The surface this nanobody covers on its target, a SnoaL-like domain protein from Vibrio, is built mainly from helices and strands. Leucine, valine and phenylalanine side chains give it a greasy character, with a histidine and several charged residues among them. All structures and binding effects described here are predicted by computation, not measured in a laboratory.

Target sequence: MDNQTIALNALQVLLTNPEFDVAEIEQYFAPSYRQTVNGLELGYDEFVAHVAKLKEDTKNRRVAILACAAEGEHVFTHHQVSADKADGDSVKFEILAHFTLFEGKIVRCQELTRMIQGQAQDEDLGSRH

Starting nanobody: EVQLVESGGGLVQPGRSLTLSCAASGFLSSTDVVGWYRQAPGKQRELVAAILRSSTYYADSVKGRFTISRDNAKNSIYLQMNSLRPEDTALYYCARISYGLFAFLVDVWGQGTQVTVSS

Here is the predicted structure of the unmutated complex.
């Protein structure tokens, strides 16, 4: 299985499975995995905890791949993620991601992520309930 | 339920310093990402600094001038802002951020504290 397919499968499987399953993370990600999201670096344990929290806080997660390219051990994606929050609001993110793989596992991802659709109370503060 | 309350904003001259504080009124896990966003008039909200345990992030425009820190005993997050410039004028928000799986979500916002840097 080529590196592009591994990275795209990891995105699809981890985001869309309704249940948190650490075995899925172990299948695609090396224990040495480091992630940078908008400059903040997460190690493997933080990544696992945040995946669990994302699945707890959201449902109906969907991924749309807008573009993808690969060169050697590098895979680049332009994609969108949509999800529903427990309070009923929907969110949508636009992501540019750079995956690095080693021996068929993801060892690093560097990404720029922005929310392009969010709950109204996340703006201007204090407008809740 | 977590609430975040910012303080420490104000009017300052260029080159001076301010410390922003954010008091959390609930449980913050060691795996929670907390940070500071800012929104200048007519601009989108941007992440300025964030902290997760030992890892920190700074936007390029503030790197070397701003320092984020966390005091677990006081359940508080701080932003030390040095060498302030007029371009730092903005409404500053404390936030708890969920990161993972190539996405992020701010799940708690503070109300914001205004910082105005004027000569």
């Amino acid at each position: 299985m080529d590196n592009q397919t591994i990275a795209l499968n990891a995105l699809q499987v981890l985001l869309t499975n309704p249940e948190f399953d650490v075995a899925e993370i172990e299948q695609y990600f090396a224990p040495s995995y480091r992630q940078t999201v908008n400059g903040l670096e997460l190690g493997y344990d933080e990544f696992v905890a945040h995946v669990a929290k994302l699945k707890e806080d959201t449902k109906n997660r969907r991924v749309a791949i807008l573009a993808c390219a690969a060169e050697g051990e590098h895979v680049f994606t332009h994609h969108q993620v949509s999800a529903d929050k427990a309070d009923g609001d929907s969110v949508k993110f636009e992501i540019l991601a750079h995956f690095t793989l080693f021996e068929g596992k993801i060892v690093r991802c560097q990404e720029l992520t922005r929310m392009i659709q969010g709950q109204a109370q996340d703006e201007d503060l204090g407008s809740r309930h | 339920e977590v609430q975040l309350v910012e303080s420490g904003g104000g009017l300052v001259q260029p080159g001076r310093s301010l410390t922003l504080s954010c008091a959390a009124s609930g449980f913050l896990s060691s795996t929670d990402v907390v940070g500071w966003y800012r929104q200048a008039p007519g601009k989108q909200r941007e992440l300025v600094a964030a902290i997760l345990r030992s890892s920190t992030y700074y936007a390029d425009s503030v790197k070397g001038r701003f320092t984020i820190s966390r005091d677990n005993a006081k359940n508080s997050i701080y932003l030390q802002m040095n060498s302030l410039r007029p371009e730092d004028t903005a409404l500053y928000y404390c936030a708890r951020i969920s990161y993972g799986l190539f996405a992020f979500l701010v799940d708690v916002w503070g109300q914001g504290t205004q910082v105005t840097v004027s000569s």

Residues are numbered sequentially along each chain, not by an antibody scheme. Each mutant is made from the running best, initially the starting nanobody, and compared with it.

## Mutant 1: S98R and F102A

With S98R and F102A in CDR3, predicted binding is essentially unchanged. S98 only grazes target K53, whereas arginine lies against it and forms a salt bridge with D57. A102 meets target L15, V81 and I95, where the phenylalanine has only marginal contacts. The new contacts bring no net benefit, though one change could mask the other, and neither is kept.

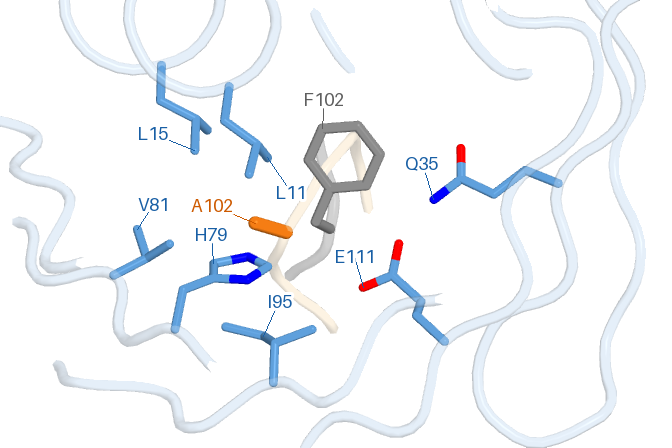
F102A is shown near target L15, V81 and I95, with the old side chain gray, the new one orange and target residues blue. Here and below, any dashes link polar atoms that lie close in one sampled model; the text counts only contacts that most of the models share.

## Mutant 2: D32N and Y99R

Combining D32N in CDR1 with Y99R in CDR3 is expected to reduce affinity. D32 only brushes target K53, but Y99 rests on target V37, L40, L42 and H50. A charge may suit that largely hydrophobic patch poorly, although the mutant cannot be placed reliably and neither change is tested alone.

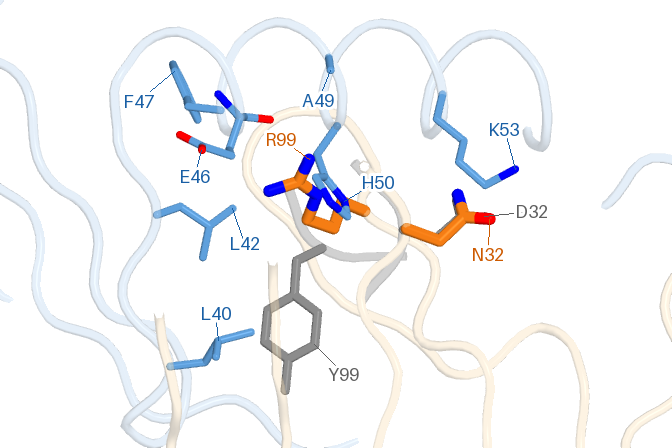
Y99R and D32N are overlaid on the earlier design's pose, near target L40, L42, H50 and K53.

## Mutant 3: F104L

F104L in CDR3 leaves predicted binding about the same. The phenylalanine sits against target N38, while leucine just reaches N38 and T113. The ring therefore seems dispensable, but with nothing gained, F104 stays.

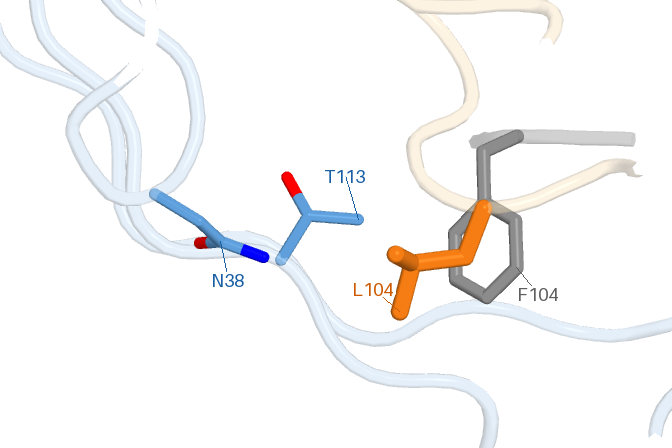
F104L appears beside target N38 and T113, with the old binder overlaid on the new pose.

## Mutant 4: S98F and Y99L

The CDR3 pair S98F and Y99L is expected to enhance affinity. Where serine hardly reaches target K53, F98 covers H50, K53, L54 and D57. L99 gives up the tyrosine's packing against target V37 and H50, but keeps L40, L42 and the backbone hydrogen bond to H50. Burying more surface at position 98 is a plausible cause, though the credit cannot be divided. This mutant becomes the running best.

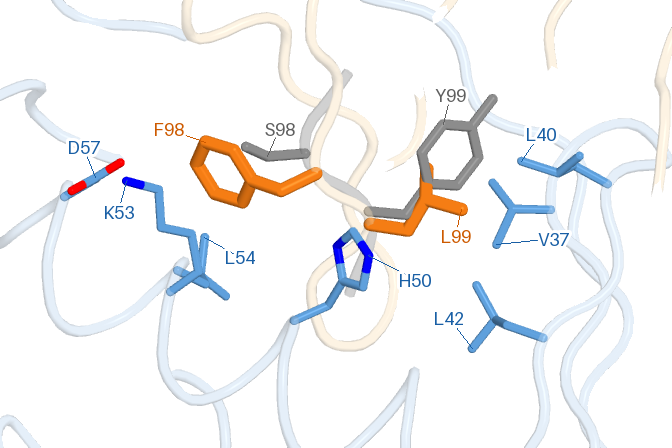
S98F and Y99L are shown with target L40, L42, H50, K53, L54 and D57.

## Mutant 5: F104M

After F104M, predicted binding is much as before. In the running best, F104 contacts target V37, while methionine only skims V37, N38 and F93. As with leucine, another hydrophobic side chain seems acceptable without offering an advantage.

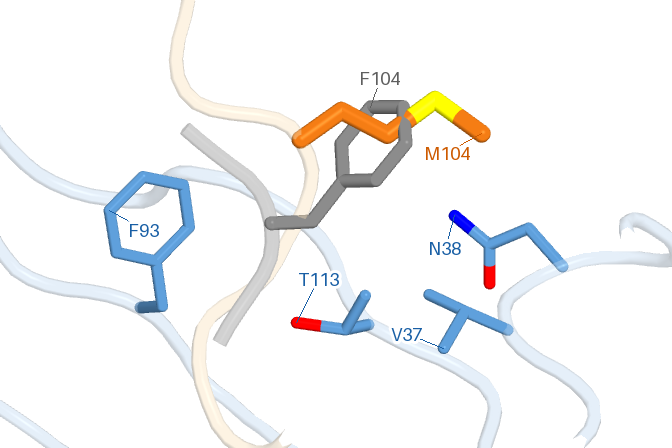
F104M is shown near target V37, N38, F93 and T113.

## Mutant 6: Y57N and F104S

When Y57N in CDR2 accompanies F104S, predicted binding is weaker. Y57 lies on target N38 and L40, and F104 on target V37. Replacing both rings with small polar groups probably uncovers this region, but there is no dependable model of the complex, and either change could be responsible.

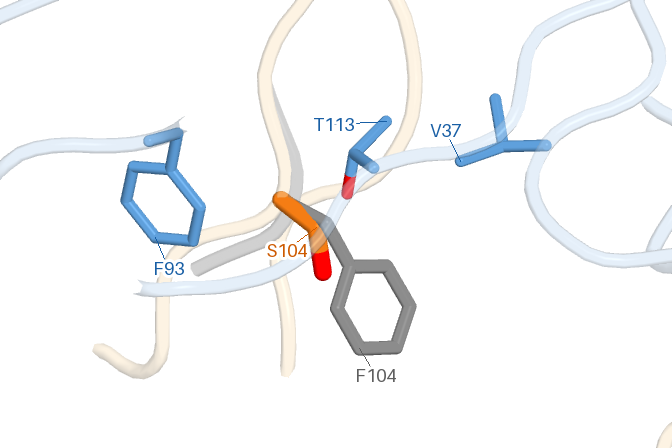
F104S is shown with target V37, F93 and T113.

## Mutant 7: S55Y

S55Y in CDR2 reduces predicted binding. The serine makes a hydrogen bond to the backbone of target E41. The mutant's placement is uncertain, but tyrosine carries its hydroxyl much farther out, so it may lose that bond or crowd the strand.

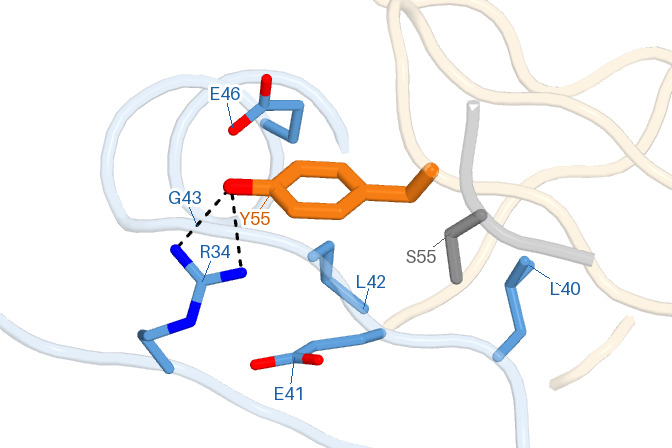
S55Y appears alongside target L40, E41, L42 and E46.

## Mutant 8: F98L

With F98L, predicted binding is improved. Leucine retains the ring's contacts with target K53 and L54 but not those with H50 and D57. Nearby, binder F102 leaves target L11 and gains T58 and R61, while binder D107 loses a salt bridge to target K53. A smaller hydrophobic side chain may let CDR3 settle more comfortably. L98 joins L99 in the running best.

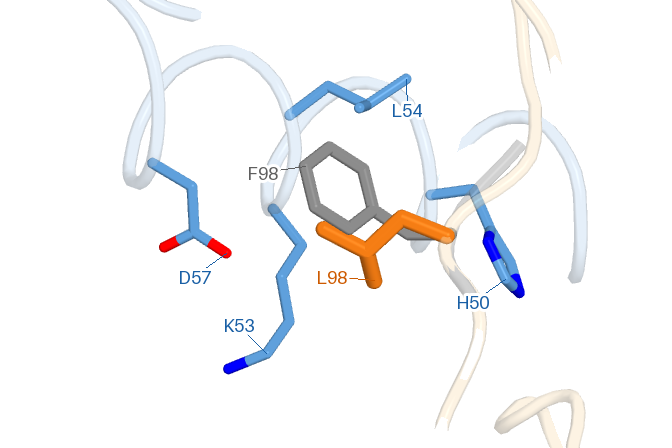
F98L is shown with target H50, K53, L54 and D57.

## Mutant 9: A103G

A103G in CDR3 makes predicted binding stronger. Alanine presses on target V37 and T113, which glycine scarcely reaches. Its neighbours, however, find new partners: F102 meets target A83 while leaving T58, F104 meets target L40, and L105 meets target V91. Removing the methyl group may give the loop room or backbone freedom to fit. G103 is carried forward.

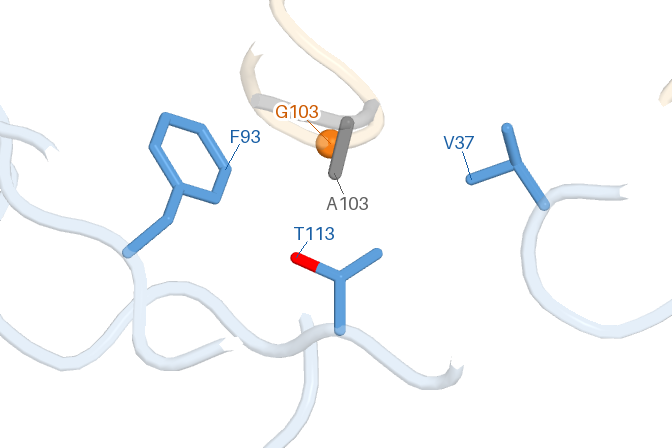
A103G is shown near target V37, F93 and T113.

## Mutant 10: L101F

L101F in CDR3 has little effect on predicted binding. Leucine occupies a hydrophobic pocket formed by target L14, L15, F47, V51 and L54. Phenylalanine reaches L11 and F29 but lets go of V51 and L54, apparently an even trade, so L101 remains.

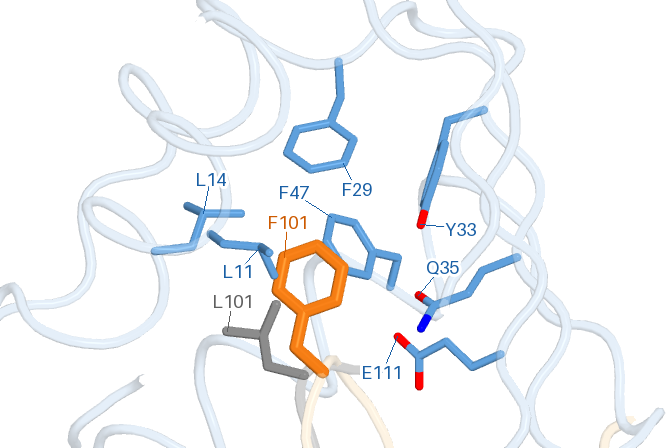
L101F is shown among target L11, L14, F29 and F47.

## Mutant 11: L101Y

For L101Y, predicted binding is roughly unchanged. Of the leucine's partners, tyrosine keeps only target L14 and L15, while binder L52 gains target L40. The contacts do not explain why the sparser packing costs so little. The change is not kept.

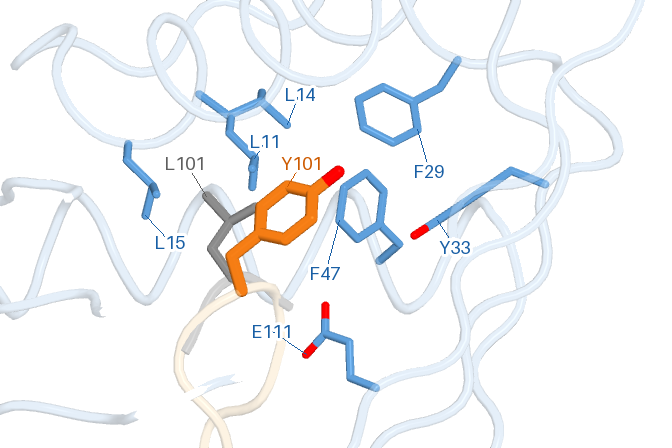
L101Y is shown among target L14, L15, F29 and F47.

## Mutant 12: V33H and G103M

Together, V33H in CDR1 and G103M are expected to reduce affinity sharply. V33 nestles against target L40 and H50, and G103 passes near target V37, F93 and T113. Both replacements add bulk, so crowding is plausible, but no trustworthy pose is available to locate it.

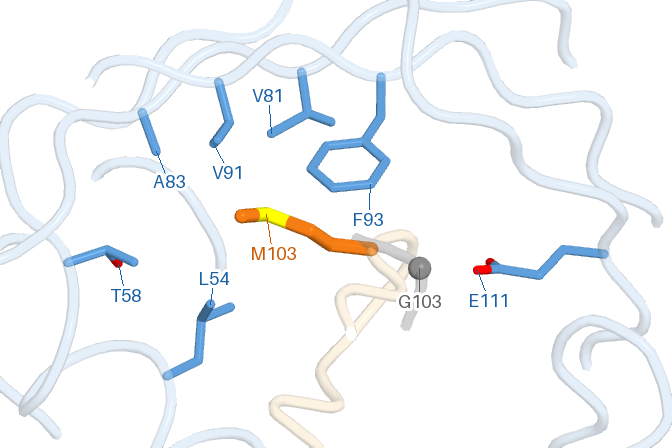
G103M appears with target L54, V81, A83 and F93.

## Mutant 13: G100H

With G100H in CDR3, predicted binding is much weaker. Histidine keeps the backbone hydrogen bond to target Q35 and adds contacts with L15, V51 and L54, while binder L98 loses target L54. Binder D32 even gains a salt bridge to target K53. The contacts alone do not account for so large a loss; the loop may need glycine's small size or flexibility.

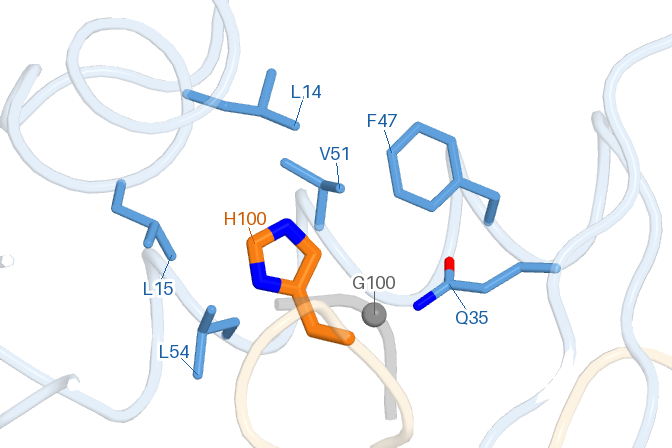
G100H is shown with target L15, Q35, V51 and L54.

## Mutant 14: L99G and G103W

Pairing L99G with G103W greatly reduces predicted binding. G99 preserves the backbone hydrogen bond to target H50 but loses the leucine's packing against V37, L40 and L42. Despite its size, W103 only grazes target F93 and T113. An emptied hydrophobic patch and a distorted loop could both contribute.

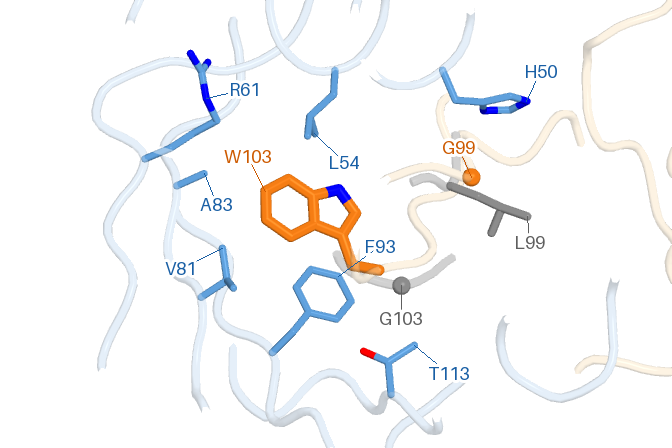
G103W and L99G are shown with target H50, L54, F93 and T113.

## Mutant 15: T56V and L105I

T56V in CDR2 with L105I in CDR3 weakens predicted binding. Either residue at position 56 makes only glancing contact with target G39 and L40. I105 keeps target F93 but loses V91, while binder F102 and F104 lose target F93 and L40, respectively. This hints that isoleucine's branching near the backbone disturbs CDR3, though T56V cannot be excluded.

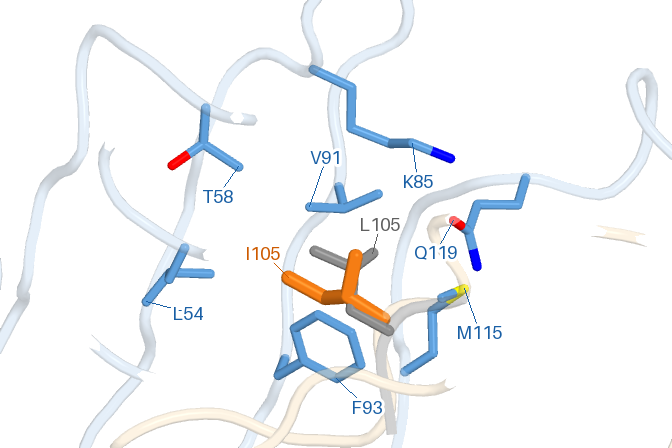
L105I is shown near target K85, V91, F93 and M115.

## The best design

Mutant 9 is the best overall, differing from the start by S98L, Y99L and A103G. Its predicted binding is far stronger than the starting nanobody's, and its interface is modelled with moderate confidence.

Final nanobody: EVQLVESGGGLVQPGRSLTLSCAASGFLSSTDVVGWYRQAPGKQRELVAAILRSSTYYADSVKGRFTISRDNAKNSIYLQMNSLRPEDTALYYCARILLGLFGFLVDVWGQGTQVTVSS

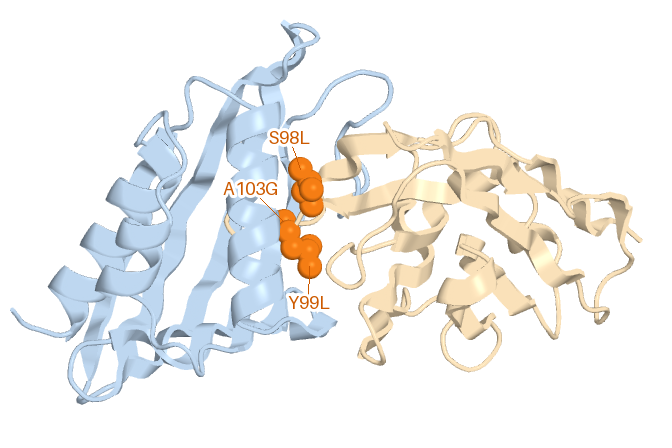
The whole final complex is shown with the target pale blue, the binder pale orange and the side chains that differ from the start as orange spheres.

## What this target wants

The predictions favor a hydrophobic CDR3 with glycines at positions 100 and 103. Binder L98 lies against target K53, L54 and D57, and binder L99 covers target V37, L40 and L42. Position 101 accepts leucine or an aromatic ring beside target L14 and L15, and position 104 tolerates phenylalanine, leucine or methionine. Binder F102 and L105 both lean on target F93. Outside CDR3, V33 and Y57 cover target L40, S55 bonds to the backbone of target E41, and R53 pairs with target E46.

The predictions argue against bulk at positions 55 and 100. Less certainly, because the evidence comes from paired changes, they disfavor large side chains at 103, arginine or glycine at 99, histidine at 33, isoleucine at 105, and small polar residues at both 57 and 104. Across the series, the fit of the whole loop appears to matter more than extra contacts at any one position.